Swapping side chains on a minibinder against F-box and leucine-rich repeat protein 17

The target was F-box and leucine-rich repeat protein 17 from a ray-finned fish, possibly just one domain of it. All structures here were modeled, and the binding outcomes were predicted from them rather than measured.

Target sequence: FSCNACVEIIAKEGRSLKELYLVSCKITDHALIAIGQYSSSIETVDAGWCKEITDQGATQIARSSKSLRYLGLMRCDKVNEETVERLVLQYPHIVFSTVMQDCKRTLERAYQMGWSPNTSTAS

Starting binder: GDDASRSDFRWMRSLLKAMRQLLEQMQEVFRKGDHTDEQRELFRQFKRVYRDLTEEYRKYEKKRR

Folding the sequences together gives this model.
């Protein structure tokens, strides 16, 4: 039984499934496509370090899942950051995690908490 | 691809500079001891993402040599 086949079964059977942690699993885009197609409840998918995931898999799960709120793509070497930037704009209810996106969000949080080297709201 | 990696390299450099500046400010607050639990958690997150970005930057720096 392959990792893709296991994920497909879990997506079909897990009607209340909300989280899947697939870090460093031997999955391809097929697994992400299956989750988006079959799970109506999934909210969090972490596919970090899955070296066979591409732009297509990331795009398809974001397009097809109505429940997804988080997609982890840390160190997915075949997922281009430019694609993730477009996905962020197209799907504002989904948090996409990459090295660059995590840095941007952490910087934004720091600014919201009042940290700034040279930026001020003082007039 | 390798062409996309040159664009990422310059973006990473800009992010590293911004994050380094804020990290220095956070370290000063910690030296004074005037920090909240929320600031402590942010500082830990900042160090973690800064380390990850530095590692990615080093990969592209090696390719340029």
């Amino acid at each position: 039984f392959s990792c893709n086949a296991c994920v497909e079964i879990i997506a079909k059977e897990g009607r209340s499934l909300k989280e899947l942690y697939l870090v460093s699993c031997k999955i391809t885009d097929h697994a992400l496509i299956a989750i988006g197609q079959y799970s109506s409840s999934i909210e969090t998918v972490d596919a970090g370090w899955c070296k066979e995931i591409t732009d297509q898999g990331a795009t398809q799960i974001a397009r097809s899942s109505k429940s997804l709120r988080y997609l982890g793509l840390m160190r997915c070497d075949k997922v281009n950051e430019e694609t993730v930037e477009r996905l962020v704009l197209q799907y504002p209810h989904i948090v996409f995690s990459t090295v660059m996106q995590d840095c941007k969000r952490t910087l934004e949080r720091a600014y919201q908490m009042g940290w700034s080297p040279n930026t001020s709201t003082a007039s | 691809g390798d062409d996309a990696s040159r664009s990422d390299f310059r973006w990473m450099r800009s992010l590293l500079k911004a994050m380094r500046q804020l990290l220095e400010q956070m370290q000063e607050v910690f030296r004074k001891g005037d920090h909240t639990d929320e600031q402590r958690e942010l500082f830990r997150q900042f160090k973690r993402v800064y380390r990850d970005l530095t590692e990615e930057y080093r990969k592209y720096e090696k390719k340029r040599r």

The 65-residue binder laid two helices against the target. The first placed Leu15 on target Met100, and Leu22, Met26 and Val29 around target Trp115. The second followed a target helix, with Leu42, Phe46, Val49 and Leu53 covering the stretch from target Met113 back to Val99, and ended near target Arg75. Throughout, residues numbered 74 or higher are the target's and lower ones the binder's.

Each variant was compared with the reference, the best design so far, and its swaps were kept only if it became the new reference.

1. With Q39D+E56Y, the binder was expected to bind far less tightly. Gln39 had rested on target Trp115, while Glu56 had touched Val99 and formed a salt bridge with Arg75. The variant had no reliable modeled pose, so neither swap could be singled out.

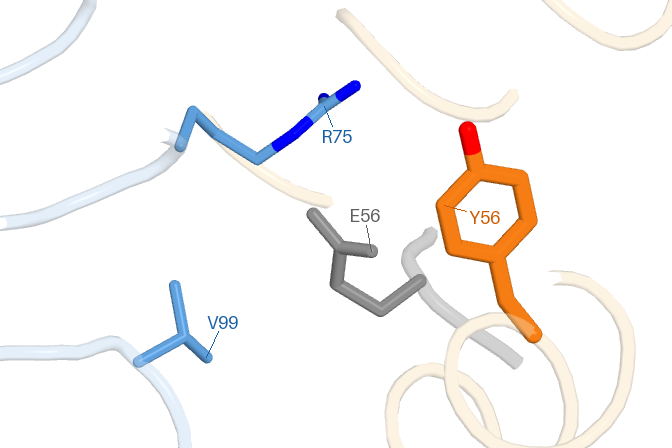
E56Y is shown beside target Arg75 and Val99, with the old side chain gray, the new one orange and target residues blue. Dashes in these pictures mark polar contacts in a single prediction; the text follows the consensus of the predictions, so the two can differ.

2. The V49D+D52N+K59D variant was predicted to be a stronger binder and became the reference. Asp59 replaced a lysine's likely repulsion of target Arg75 with a salt bridge, although Glu55 lost its own. Asp49 added a hydrogen bond to Thr106 despite lying near the negative Asp102, and Asn52 reached Met74. Better charge matching plausibly contributed.

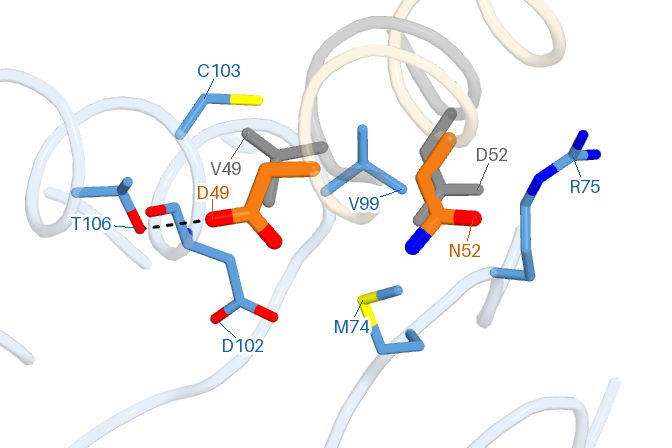
V49D and D52N are shown with target Met74, Val99, Asp102 and Thr106.

3. Swapped into the reference, M12A+L15M+L42F+E56Q severely impaired predicted binding. Met12 and Leu15 had covered target Met100, Leu42 had sat against Arg109, Ala110 and Met113, and Glu56 had paired with Arg75. No trustworthy pose emerged to show which disturbance mattered.

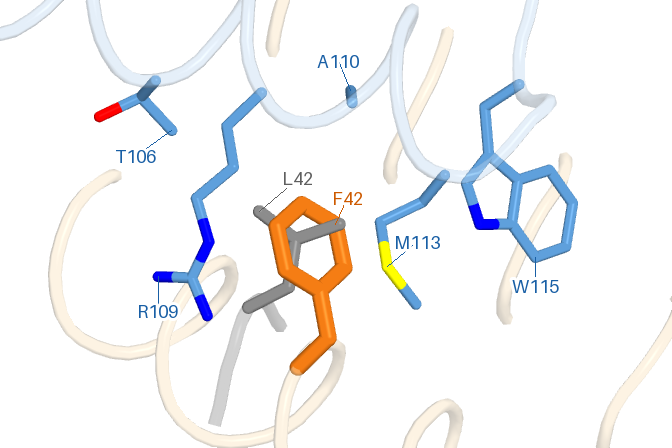
L42F is shown with target Arg109, Ala110 and Met113.

4. When E41D+L42I+L53F+D59E was made, predicted binding was much worse. The contacts did not explain this: Ile42 kept the leucine's partners, Asp41 still only grazed target Arg109, Glu59 kept the Arg75 salt bridge, and Phe53 added Met100.

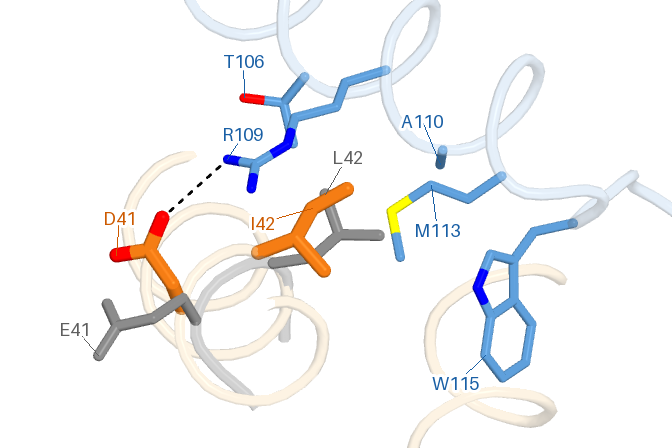
L42I and E41D are shown near target Arg109, Ala110 and Met113.

5. With A18I+M26L+K47R+D59E, the binder was expected to bind less tightly. Ile18 reached target Pro117, Leu26 stayed on Trp115, and position 47 remained outside the interface. However, Glu59 failed to hold Arg75 this time and Leu22 lost Tyr111, either of which may have been costly.

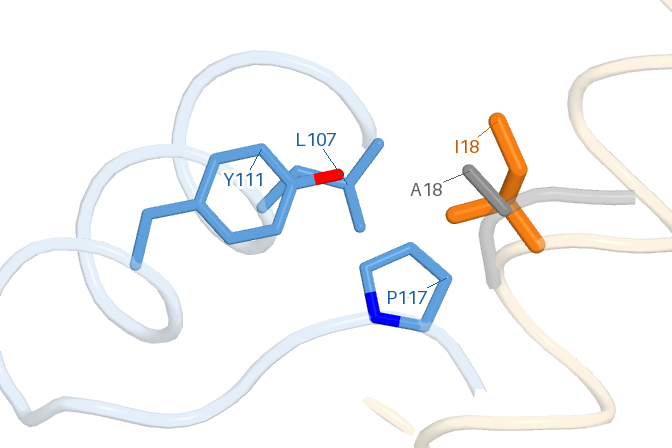
A18I is shown with target Leu107, Tyr111 and Pro117.

6. The L15R+Q21F+L22Y+Q25W variant was a weaker binder in the predictions. Arg15 left target Met100, and Tyr22 lacked the leucine's contacts with Tyr111 and Trp115. Replacing the glutamines removed hydrogen bonds to the backbone of Asn118 and Ser116. New aromatic packing, including Trp25 on Pro117, apparently did not compensate.

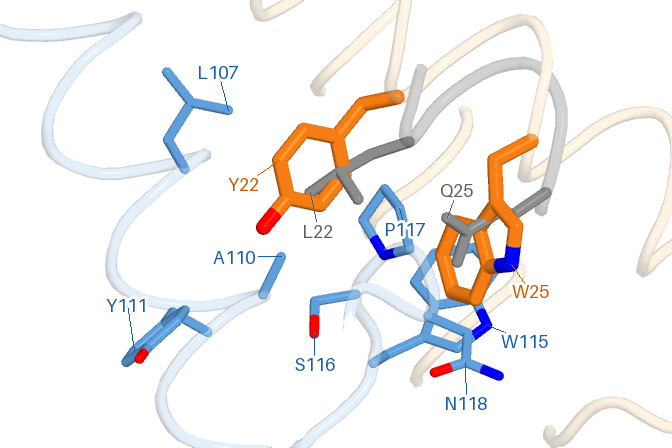
L22Y and Q25W are shown with target Tyr111, Trp115, Ser116 and Pro117.

7. Introducing L15E+E41Q+E55Q impaired predicted binding. Leu15 had packed against target Met100 and Lys104, whereas Glu15 made only glancing contacts, suggesting that a charge suited this greasy patch poorly. Both new glutamines stayed peripheral, and Glu56 lost its bridge to Arg75.

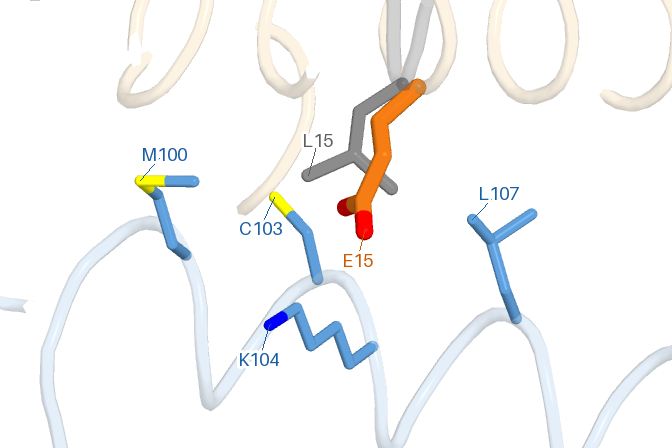
L15E is shown with target Met100, Lys104 and Leu107.

8. When E41D+E56Y was made, predicted binding improved, giving a new reference. Asp41 formed a salt bridge with target Arg109, which the glutamate had only brushed. Tyr56 traded a salt bridge for packing against Arg75 and kept Val99, while Asp59 still supplied the countercharge. Each swap had appeared in a losing variant, so its partners or background evidently mattered.

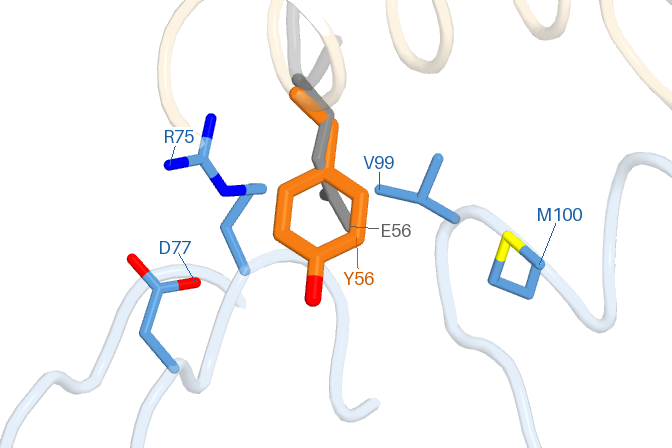
E56Y is shown among target Arg75, Asp77, Val99 and Met100.

9. With L15F+Q21H+L42P+F46W, far looser binding was expected, and no dependable pose was found. The original residues had touched target Met100, Pro117, Ala110 and Leu107, respectively. Proline may have distorted the second helix, or the larger rings may have crowded the interface.

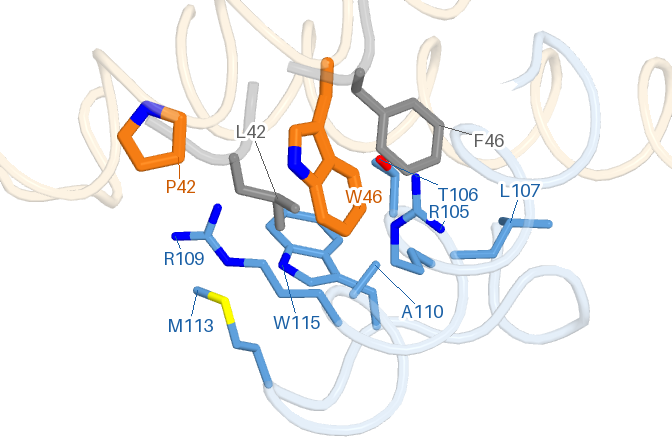
F46W and L42P are laid onto the earlier design's pose, near target Thr106, Leu107 and Ala110.

10. The A18V+E38D variant was predicted to be a roughly equivalent binder and was not kept. Val18 added target Pro117 to the alanine's Leu107 contact. Asp38 gave up packing on Met113 and gained a backbone hydrogen bond with Arg109. These changes may have canceled, or simply mattered little.

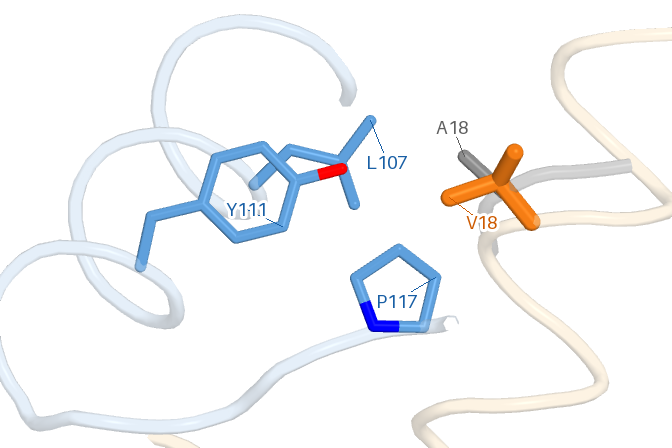
A18V is shown with target Leu107, Tyr111 and Pro117.

11. Swapping in L22D+V29R+Y56W sharply reduced predicted binding. Leu22 had nestled against target Tyr111 and the Trp115–Pro117 loop, which Asp22 scarcely reached. Arg29 left Trp115, and Gln25 lost its hydrogen bond to Ser116. Trp56 added Met100, but the loosened hold on the loop probably outweighed that.

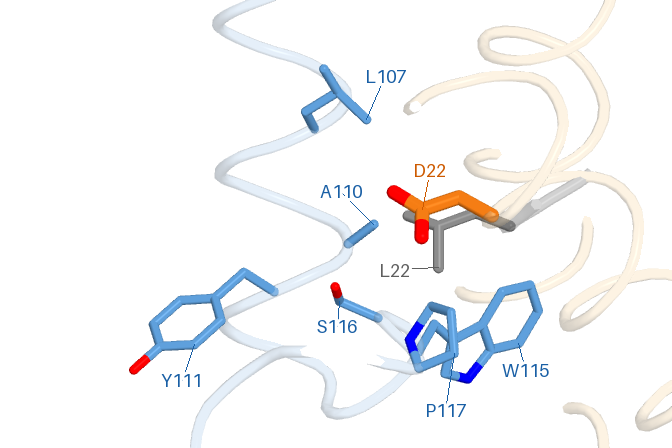
L22D is shown with target Tyr111, Trp115, Ser116 and Pro117.

12. When L22D+Q25H+M26L was made, predicted binding was worse. Asp22 again only skimmed the loop, supporting a need for hydrophobic packing there. His25 hydrogen-bonded to the backbone of target Trp115 in place of Ser116. Leu26 stayed on Trp115, while Val29 slipped off.

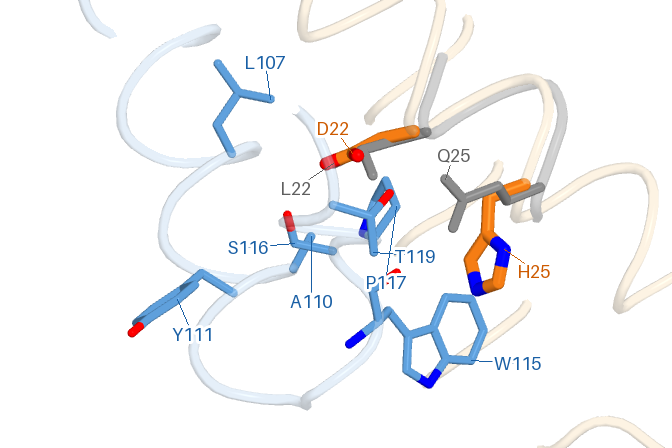
L22D and Q25H are shown with target Trp115, Ser116 and Pro117.

13. With M26L+T36S+E38D, the binder was expected to bind less tightly. Leu26 still touched target Trp115, position 36 had no stable contact, and Asp38 exchanged Met113 for a salt bridge and backbone hydrogen bond with Arg109. The contacts offered no clear cause, though M26L had now featured in three weaker variants.

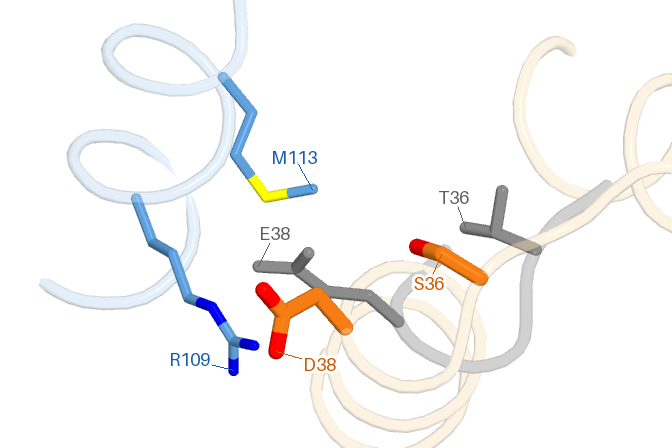
E38D and T36S are shown with target Arg109 and Met113.

14. The M26Y+Q39M+E55W variant was modeled as a much weaker binder. Tyr26 remained on target Trp115, Met39 firmed up a faint Met113 contact, and Trp55 found no partner. Phe46 lost Leu107, perhaps reflecting a shift caused by added bulk, but that hardly explained so large a drop.

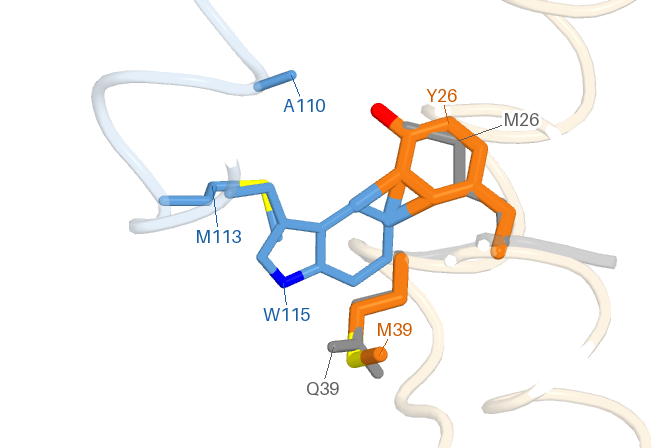
M26Y and Q39M are shown with target Ala110, Met113 and Trp115.

15. Introducing A18P+Q39E+F46L+L53A boosted predicted binding, and this variant became the reference. Pro18 touched target Pro117 as well as Leu107, and Glu39 stayed marginal. Leu46 kept Thr106 but lost Leu107, while Ala53 largely withdrew from Val99 and Cys103. Smaller side chains may have let the helices settle better, although the contacts alone did not account for the gain.

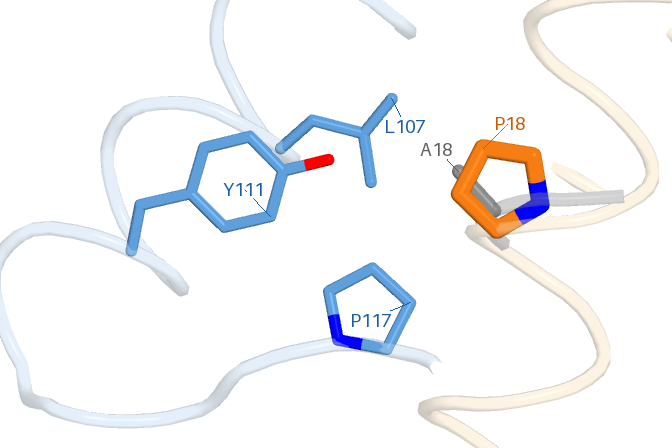
A18P is shown with target Leu107, Tyr111 and Pro117.

16. When L22W+E39I+Q45T+Y56G was made, predicted binding was far worse. Trp22 gained target Ala110 but lost Pro117, and Ile39 remained at the edge. Thr45 lacked the glutamine's hydrogen bond to Arg109, and Gly56 surrendered the tyrosine's packing on Arg75 and Val99. These scattered losses probably added up.

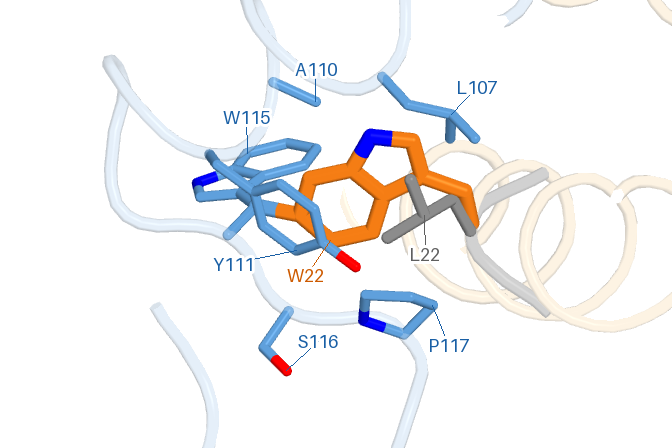
L22W is shown with target Ala110, Trp115, Ser116 and Pro117.

17. With W11I+L42D, looser binding was expected. Ile11 touched target Met100 instead of the tryptophan's partner, Glu81. Asp42 lost the leucine's packing on Ala110 and Met113. It and Glu38 formed salt bridges with Arg109, while Asp41 lost its own. More acids around one arginine seemed a poor exchange for nonpolar contact.

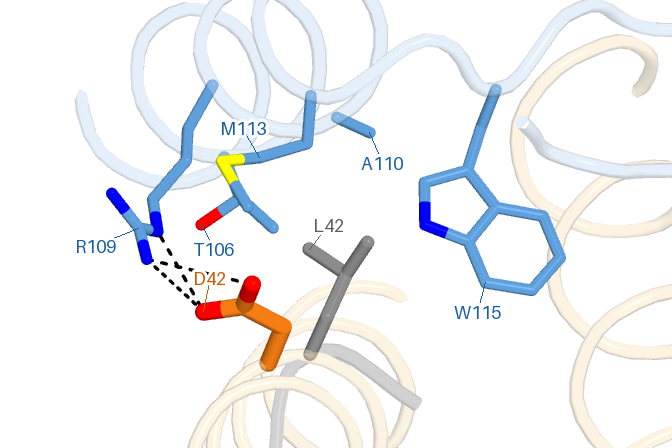
L42D is shown with target Arg109, Ala110 and Met113.

18. The E38Q+D49Y+E55I variant was predicted to be a weaker binder. Gln38 lost its hold on target Arg109 and Met113, and Ile55 found no steady contact. Tyr49 removed the like-charge pairing with Asp102, but also the Thr106 hydrogen bond and Cys103 packing, which may have been worth more.

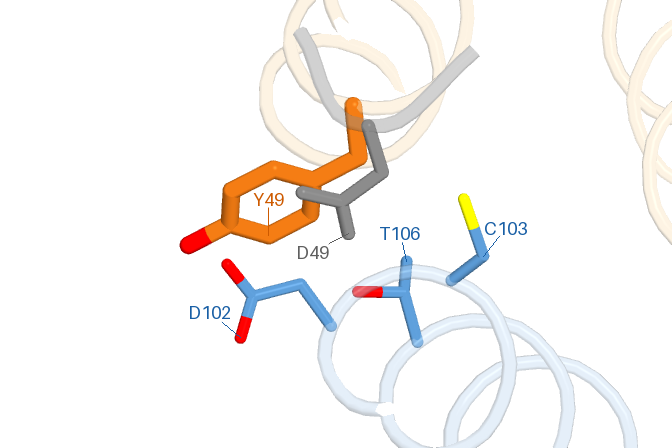
D49Y is shown with target Asp102, Cys103 and Thr106.

The best design overall was variant 15, carrying A18P+Q39E+E41D+F46L+V49D+D52N+L53A+E56Y+K59D. It was predicted to bind far better than the start, with a confidently modeled interface.

Final binder: GDDASRSDFRWMRSLLKPMRQLLEQMQEVFRKGDHTDEERDLFRQLKRDYRNATEYYRDYEKKRR

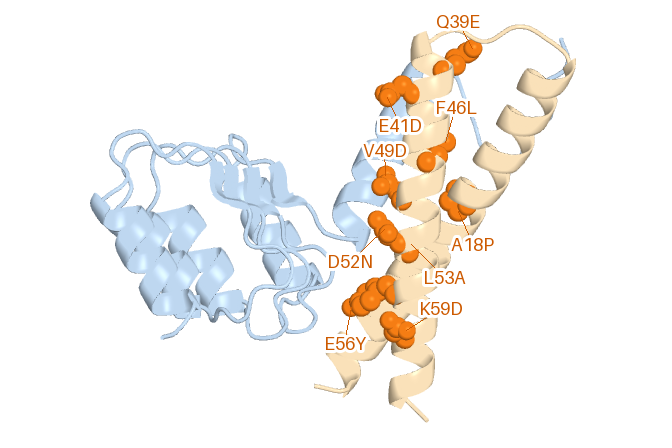
The final complex is shown with the target pale blue, the binder pale orange and the side chains that differ from the start as orange spheres.

Because swaps came in groups, lessons about single positions remain inferences. The predictions favored a hydrophobic center: binder Leu15 on target Met100, Met19 on Cys103 and Leu107, Leu22, Met26 and Val29 around Trp115, and Leu42 against Ala110 and Met113. Every variant that altered position 15, 22, 26 or 42 fared worse, even with similar side chains. Compact residues at 18, 46 and 53 belonged to the best combination.

Around that center, the predictions favored glutamines at 21 and 25 to hydrogen-bond with the target loop's backbone, and Asp49 to do the same with Thr106. Target Arg109 was best served by Glu38, Asp41 and Gln45, and Arg75 by the ring of Tyr56 and the charge of Asp59. They argued against putting charges or larger rings into the hydrophobic center, and against giving up these polar contacts at its edges.